Q: The target is the DMP19 C-terminal domain-containing protein from Paenibacillus, a DNA mimic protein.

Target sequence: MLEQVSDSKRYKGEIKIIFSKDYIFQRYDTDREKISEMLIAMSRNNRTFESLNESERTLSLACRLDGEIGNGGLSQYFLNSEGVYIEETIKCLQSLNAHEHRKIFDQASTAYLSNEDEETKYKYWSDLTEKYDRIDYNLIYKLLIEFVRNHWNDFE

Starting minibinder: MDQEGIEKFLDFLRENPTFEALKDNDAEIRKNSEELNRAEKEGKLSEEQREEFREFRELFTRARILRR

In silico complex, binder last:
């Protein structure tokens, strides 16, 4: 069964109460919960990625990268994105001061753009994904929270 | 990954649609996903298999992004 009963309330965009940034930061305890709720709020009114401002895009791109890697590794990220957001994602990781994440992503992106065969690329991405896993699990969410606080007026 | 492996892993995903399977950093589950990603890139999946795997990837990645 492809449908996820536990997630359908939030993912299918049914009736949503739009939470403000102030409410989110007051209501939720962890960095990850806060960022997740910010992403849900950003999807309000069927907004597209193209309608997001630069700060909102930073959250979207960083969380997509982290989620893709956690689910199916760097190979999944490139399979889904087809490399479209490499440059913007590097800039986002720089803006977050996510230097370890950026270094790994730079290496993975260089491989994506290279003439290496697919077997070599996929083995390399698997190794890089293991390195990504060794970074403190919470670090990127801590950096995202700092970014949101520093760019507070860019979020609703 | 051959067709038997592709279908076995898709069967696993069909039978395990919960966040328990997705919340784990289970290296074996992720390795199978990485192998299926490669199989898709190499054109080894039928159009139906590709579409179903894409739906799984989107559902599970979204669940990771939006949960905790």
């Amino acid at each position: 069964m492809l449908e996820q009963v536990s997630d359908s309330k939030r993912y299918k965009g049914e009736i949503k109460i739009i939470f403000s940034k102030d409410y989110i930061f007051q209501r939720y305890d962890t960095d990850r919960e806060k960022i997740s709720e910010m992403l849900i709020a950003m999807s309000r009114n069927n907004r597209t990625f193209e309608s997001l401002n630069e700060s909102e895009r930073t959250l979207s791109l960083a969380c997509r990268l982290d989620g893709e890697i956690g689910n199916g590794g760097l190979s999944q990220y490139f399979l889904n994105s087809e490399g479209v957001y490499i440059e913007e994602t590097i800039k986002c990781l720089q803006s977050l001061n996510a230097h370890e994440h950026r270094k790994i992503f730079d290496q993975a992106s260089t491989a994506y753009l290279s003439n290496e065969d697919e077997e070599t690329k996929y083995k390399y991405w698997s190794d890089l994904t293991e390195k990504y896993d060794r970074i403190d699990y919470n670090l990127i969410y801590k950096l995202l929270i700092e970014f949101v606080r520093n760019h507070w007026n860019d979020f609703e | 990954m051959d067709q038997e492996g592709i279908e076995k892993f898709l069967d696993f995903l069909r039978e395990n649609p919960t966040f328990e399977a997705l919340k784990d950093n289970d290296a074996e589950i992720r390795k199978n996903s990485e192998e299926l990603n490669r199989a898709e890139k190499e054109g080894k999946l039928s159009e139906e298999q590709r579409e179903e795997f894409r739906e799984f990837r989107e559902l599970f990645t979204r669940a990771r992004i939006l949960r905790r």

A: Every structure and binding effect here is computed, not measured.

Q: The binder's Glu40 rests against target Leu79, and its Ala63 against target Tyr11, in helices 2 and 3 respectively. Is E40R/A63V predicted to be a help, a hindrance or neither?

A: A hindrance. The mutant finds no reliable placement on the target. Charge reversal or extra bulk could be responsible.

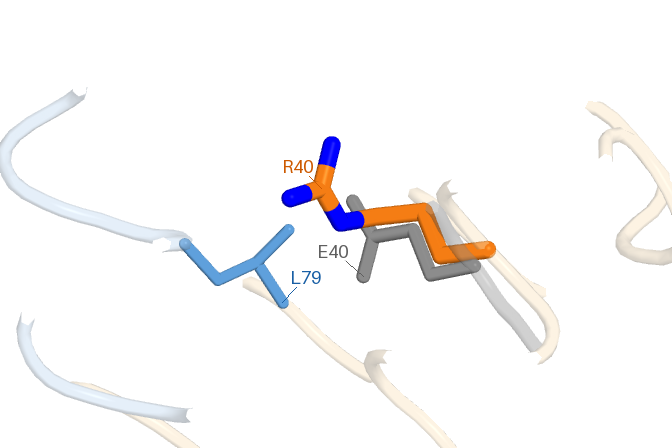
E40R near target Leu79, overlaid on the lead's pose, with the old side chain gray, the new one orange and target residues blue. In every panel, a dashed line is a polar contact in that particular model; the discussion ignores those that don't recur across predictions.

Q: In binder helix 2, Asn37 hydrogen-bonds to target Ser75 and the Gly72 backbone, while Lys41 touches target Glu118. What would you expect N37Y/K41H to do to binding?

A: Probably weaken it. The binding mode becomes uncertain. Tyrosine may be too large for asparagine's site, though histidine also gives up most of lysine's charge.

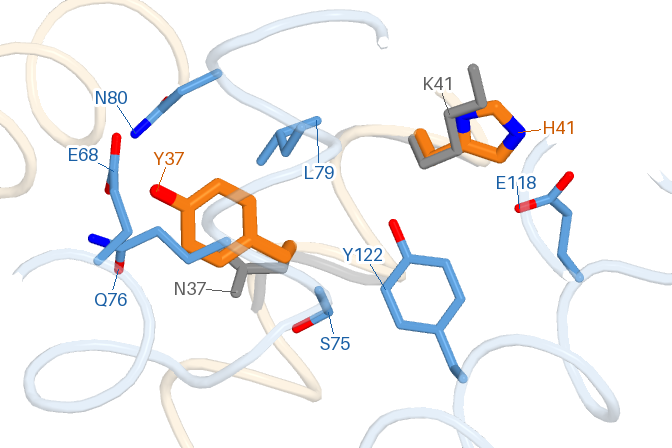
N37Y/K41H overlaid on the lead's pose, near target Ser75, Gln76 and Glu118.

Q: Binder Arg64, in helix 3, hydrogen-bonds to the target's Gly70 backbone and, through its own backbone, to target Arg32. Should I expect R64P to leave binding intact or change it?

A: Change it, for the worse, with no dependable predicted arrangement. Proline lacks arginine's reach and probably distorts the helix.

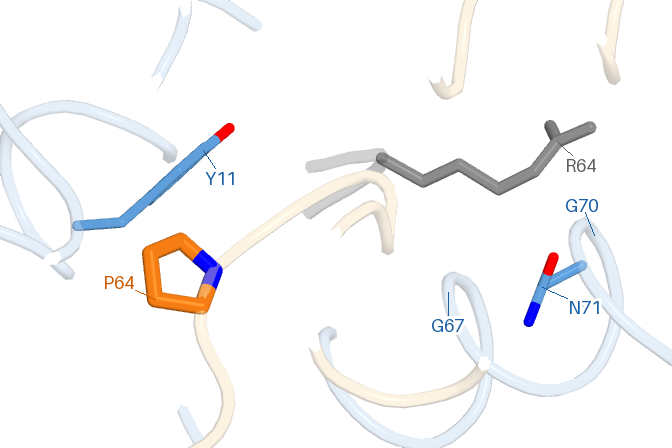
R64P overlaid on the lead's pose, near target Gly70 and Asn71.

Q: Besides making hydrogen bonds, binder Asn37 nestles against target Gln76 and Leu79. Does N37M weaken or strengthen predicted binding?

A: It weakens it, leaving the docking unresolved. Methionine cannot reproduce the amide's hydrogen bonds, so this site probably needs a precise polar fit.

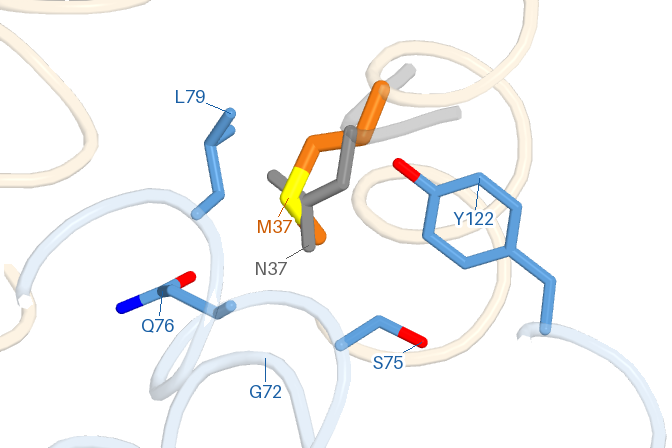
N37M near target Gly72, Ser75, Gln76 and Leu79.

Q: In binder helix 3, Arg57 lies across target Gln76 and Leu79 and hydrogen-bonds to Asn80, while Leu66 touches target Tyr11. Does R57Y/L66E weaken predicted binding?

A: Yes, and no clear complex emerges. Tyrosine may not reproduce arginine's bond, and glutamate puts charge into a hydrophobic contact. Either could matter.

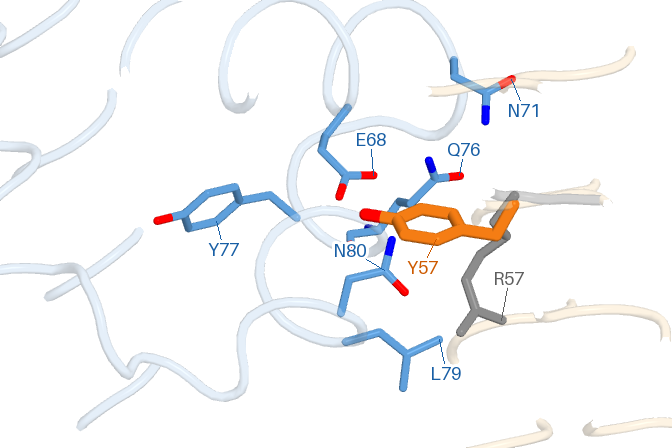
R57Y overlaid on the lead's pose, near target Gln76, Leu79 and Asn80.

Q: Binder Asn37 bonds to target Gly72 and Ser75, whereas Glu55, in binder helix 3, has no consistent contact. Would N37Q/E55Q make a stronger or weaker predicted binder?

A: Weaker, with an uncertain position. Glutamine keeps the amide but extends it, perhaps overshooting its partners. That fits the other Asn37 substitutions, though E55Q may contribute.

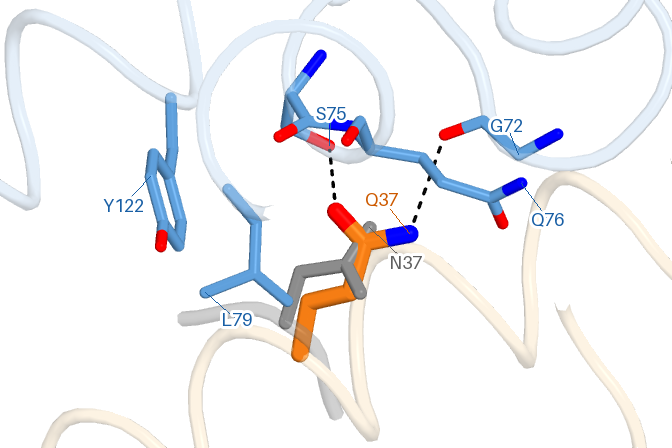
N37Q near target Gly72, Ser75 and Gln76.

Q: Binder Leu22, in helix 2, and Phe60, in helix 3, graze target Asn71, and binder Arg57 bonds to target Asn80. What is the predicted verdict on L22Y/R57K/F60L?

A: A hindrance, without a trustworthy placement. Lysine keeps the charge but lacks arginine's broad hydrogen-bonding tip. The other substitutions could also disturb the binder's own packing.

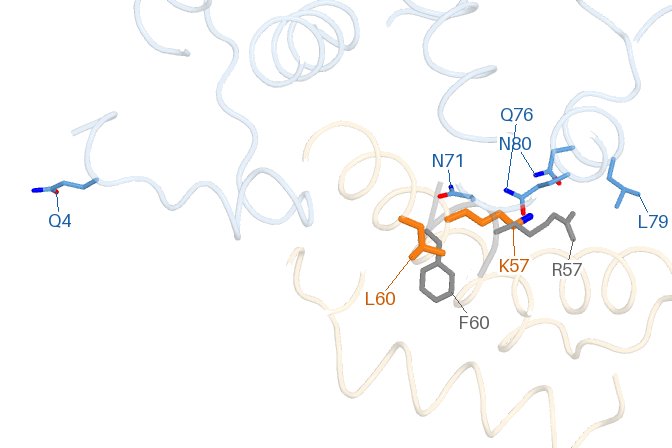
R57K/F60L near target Asn71, Gln76 and Asn80.

Q: In binder helix 2, Phe19 brushes target Gln4 and Arg38 forms a salt bridge with target Glu119. Binder Ile65, in helix 3, sits against target Cys63 and Arg64. What do you expect from F19M/R38E/I65L?

A: Probably weaker binding, and the interface is poorly defined. Placing glutamate opposite target Glu119 invites repulsion, but its effect is not isolated.

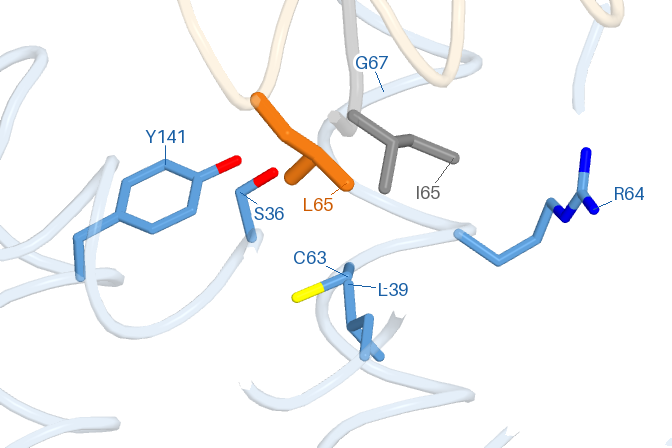
I65L near target Ser36, Cys63 and Arg64.

Q: In binder helix 3, Phe60 skims target Asn71 and Leu66 leans on target Tyr11. Should I expect F60I/L66I to change binding?

A: Yes, for the worse, with no settled predicted orientation. Both positions stay hydrophobic, so shape may matter: isoleucine branches near the backbone and suits helices less than leucine does.

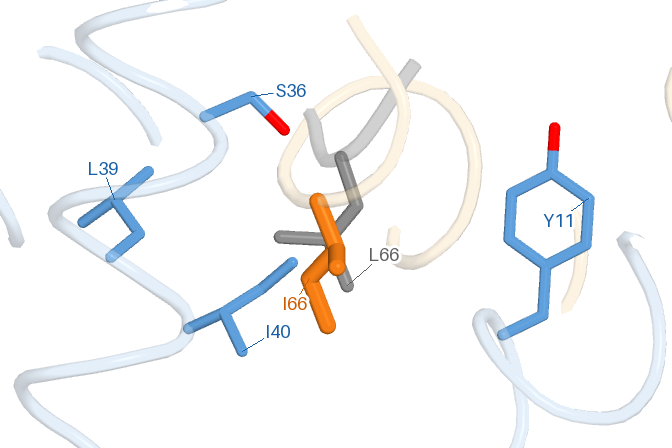
L66I near target Tyr11, Ser36 and Ile40.

Q: Binder Arg30, in helix 2, touches target Gly72 and Thr129 and forms a salt bridge with Asp133. Binder Ala63 meets target Tyr11. Does R30S/A63Y weaken or strengthen predicted binding?

A: It weakens it, and the docking is ambiguous. Serine cannot make that salt bridge, while tyrosine may crowd alanine's spot.

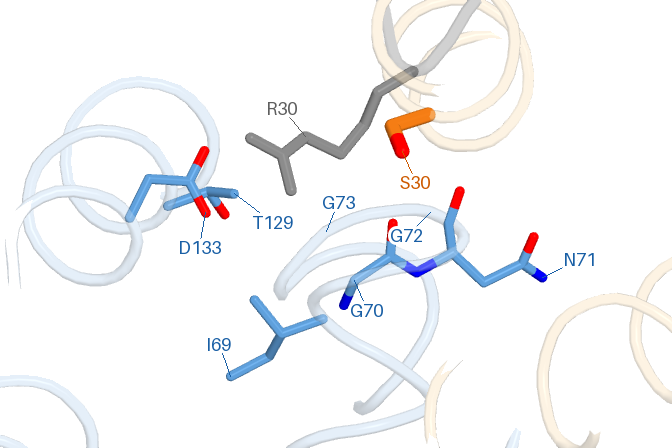
R30S overlaid on the lead's pose, near target Gly72, Thr129 and Asp133.

Q: Along binder helix 2, Arg30 pairs with target Asp133, Glu40 touches target Leu79, and Glu42 just reaches target Glu118. Does R30N/E40M/E42D weaken predicted binding?

A: It does, with no firm arrangement. Losing arginine's charge and length is again plausible, though the three effects cannot be separated.

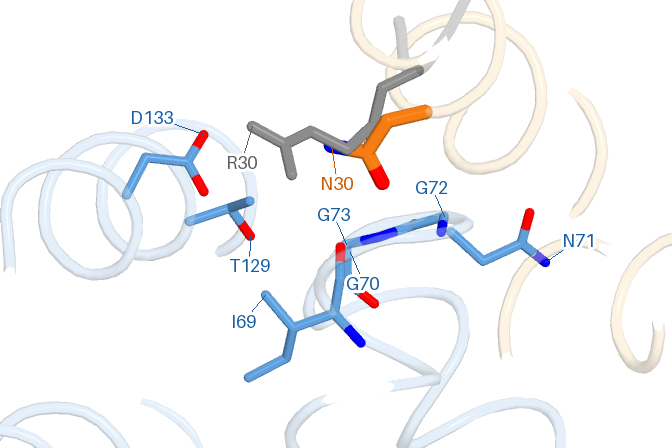
R30N overlaid on the lead's pose, near target Gly72 and Asp133.

Q: Binder Arg54, in helix 3, has no lasting target contact. Would R54K give a stronger or weaker predicted binder?

A: Much stronger, and this mutant becomes the current lead. Lys54 makes no steady contact either. Elsewhere, binder Arg30 gains contact with target Asn71, binder Lys41 meets target Tyr122, and the binder's Leu66 backbone bonds to target Ser36.

Binder Arg38 loses its salt bridge to target Glu119, binder Thr61 its bond to target Glu68, and binder Arg64 its contact with target Asn71. The effect seems indirect, and these shifts do not explain its size.

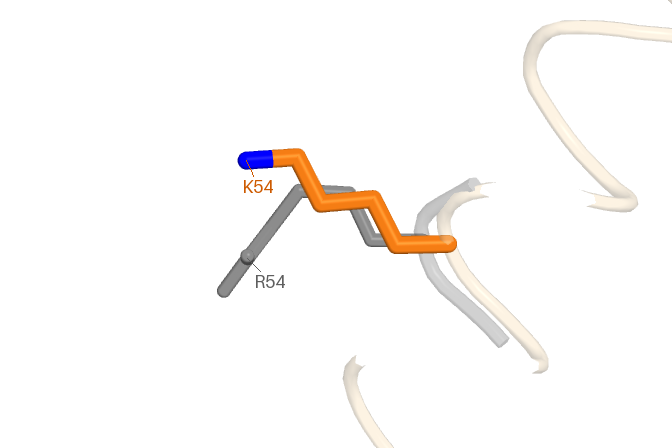
R54K, with no target residue close enough to draw.

Q: In the current lead, binder Arg57 touches target Gln76 and hydrogen-bonds to Asn80. Is R57M predicted to help or hinder?

A: It hinders greatly, leaving no credible placement. Methionine offers length without the polar tip. Together with the tyrosine and lysine mutants, this suggests that arginine's particular hydrogen-bonding geometry matters.

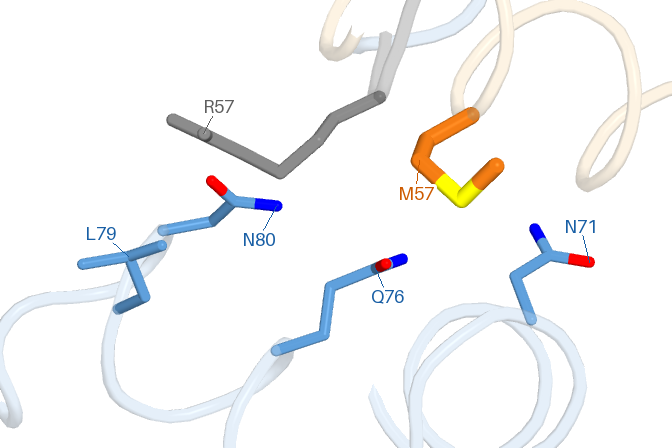
R57M near target Gln76, Leu79 and Asn80.

Q: In binder helix 2, Lys23 has no regular contact and Ser33 lightly touches target Asn71 and Gly72. In helix 3, the binder's Leu59 backbone bonds to target Tyr11. What would you expect of K23L/S33N/L59F?

A: Probably stronger binding, and all three carry into the current lead. Binder Asn33 hydrogen-bonds to the target's Asn71 backbone, and binder Arg38 regains its salt bridge to target Glu119. Neither Leu23 nor Phe59 holds a steady contact. Asparagine's extra reach may help, but no substitution can take sole credit.

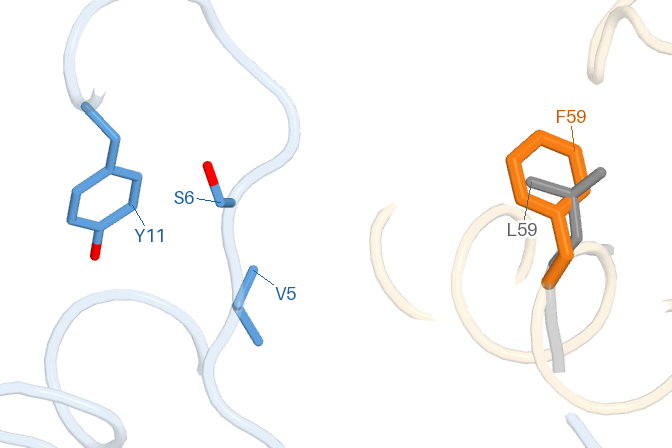
L59F near target Val5, Ser6 and Tyr11.

Q: Binder Arg30 and its neighbor Lys31 form salt bridges with target Asp133 and Glu130, respectively. Should I expect R30M/K31N to leave binding intact?

A: No, predicted binding is far worse, and the binder docks differently. Its Met30 lies against target Met42, Ser43, Thr48, Phe49 and Leu52, while its Asn31 only brushes target Phe49, Arg64 and Tyr85. Removing both charges probably releases helix 2 from the acidic patch.

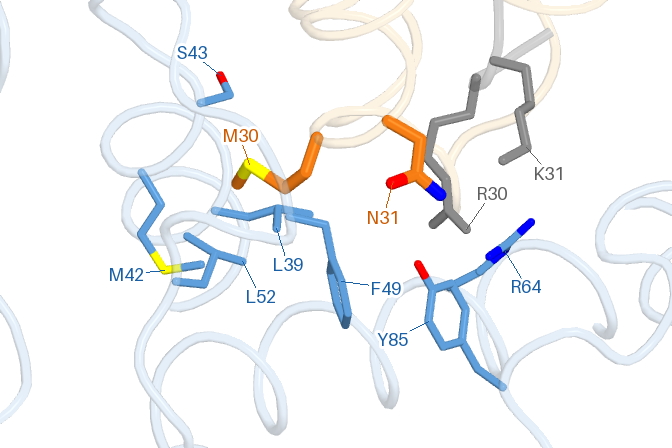
R30M/K31N, with the old binder overlaid on the new pose, near target Met42, Phe49 and Leu52.

Q: Binder Arg30 pairs with target Asp133, binder Glu40 touches target Leu79, and binder Arg64 lies against target Gly67 and Gly70. Does R30M/E40Q/R64K weaken or strengthen predicted binding?

A: It weakens it sharply, with no convincing complex. Every mutant lacking Arg30 fares worse, which points toward its salt bridge, although each carries other substitutions.

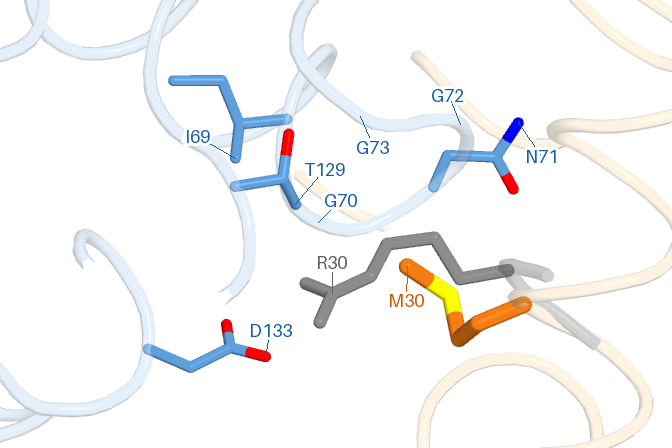
R30M overlaid on the lead's pose, near target Asn71, Gly72 and Asp133.

Q: Binder Phe9, in helix 1, makes no stable target contact. Binder Arg67, in the terminal loop, touches target Arg32 and bonds to it through the backbone. Does F9A/R67G weaken predicted binding?

A: No, it strengthens it, and both substitutions join the current lead. Neither new residue keeps a target contact. Binder Arg64 regains its bond to the target's Gly70 backbone, and the backbone bond to target Ser36 passes from binder Leu66 to Ile65. Binder Lys31 loses its salt bridge to target Glu130, and binder Glu34 its bond to target Ser126.

Glycine may relieve repulsion from target Arg32 and let the tail settle, but F9A could contribute too.

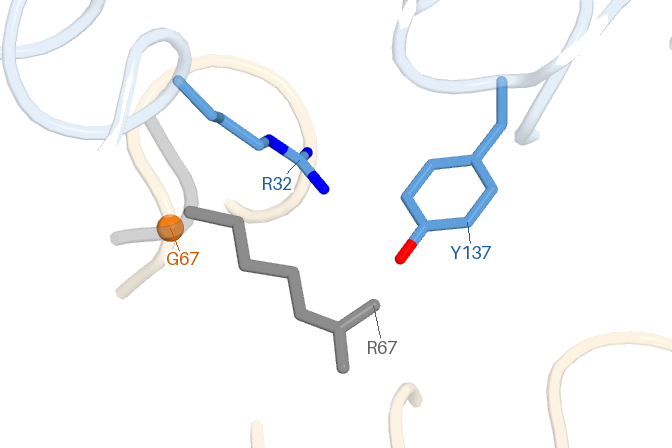
R67G near target Arg32 and Tyr137.

Q: Which design is best overall?

A: The one carrying F9A/K23L/S33N/R54K/L59F/R67G, predicted to bind far better than the start, with a confidently modelled interface.

Final sequence: MDQEGIEKALDFLRENPTFEALLDNDAEIRKNNEELNRAEKEGKLSEEQREEFKEFREFFTRARILGR

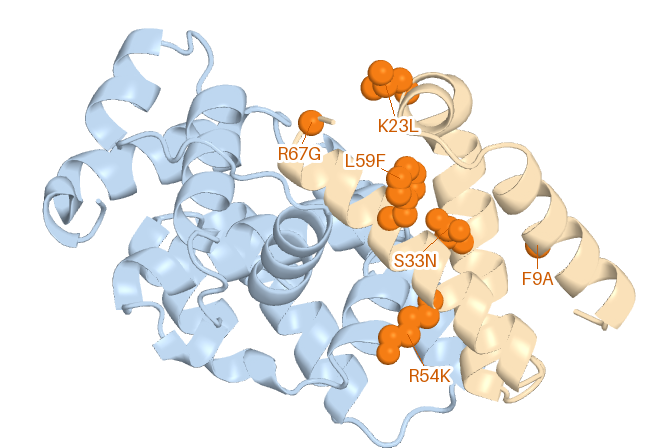
The final complex, with the target pale blue, the binder pale orange and side chains that differ from the start as orange spheres.

Q: What does this target want from a binder?

A: The predictions favor precise polar contacts around the target's Gly70 to Asn80 stretch. In binder helix 2, that means Asn37 for target Gly72 and Ser75, and possibly Asn33 for the target's Asn71 backbone. Binder Arg30 supplies a long, positive side chain for target Asp133, while binder Arg38 and Lys41 lie against the target's Glu118, Glu119 and Tyr122 patch.

In binder helix 3, they favor Arg57 for target Asn80, a small hydroxyl at Thr61 for target Asn71 and Gln76, Arg64 for the target's Gly70 backbone, and hydrophobic Ile65 against target Cys63. Lysine is preferred to arginine at binder position 54, despite making no steady contact.

The clearest things to avoid are methionine at binder positions 37 and 57 and proline at 64. Combined substitutions also caution against lengthening Asn37, neutralizing Arg30, reversing the charge of Arg38 or enlarging Ala63.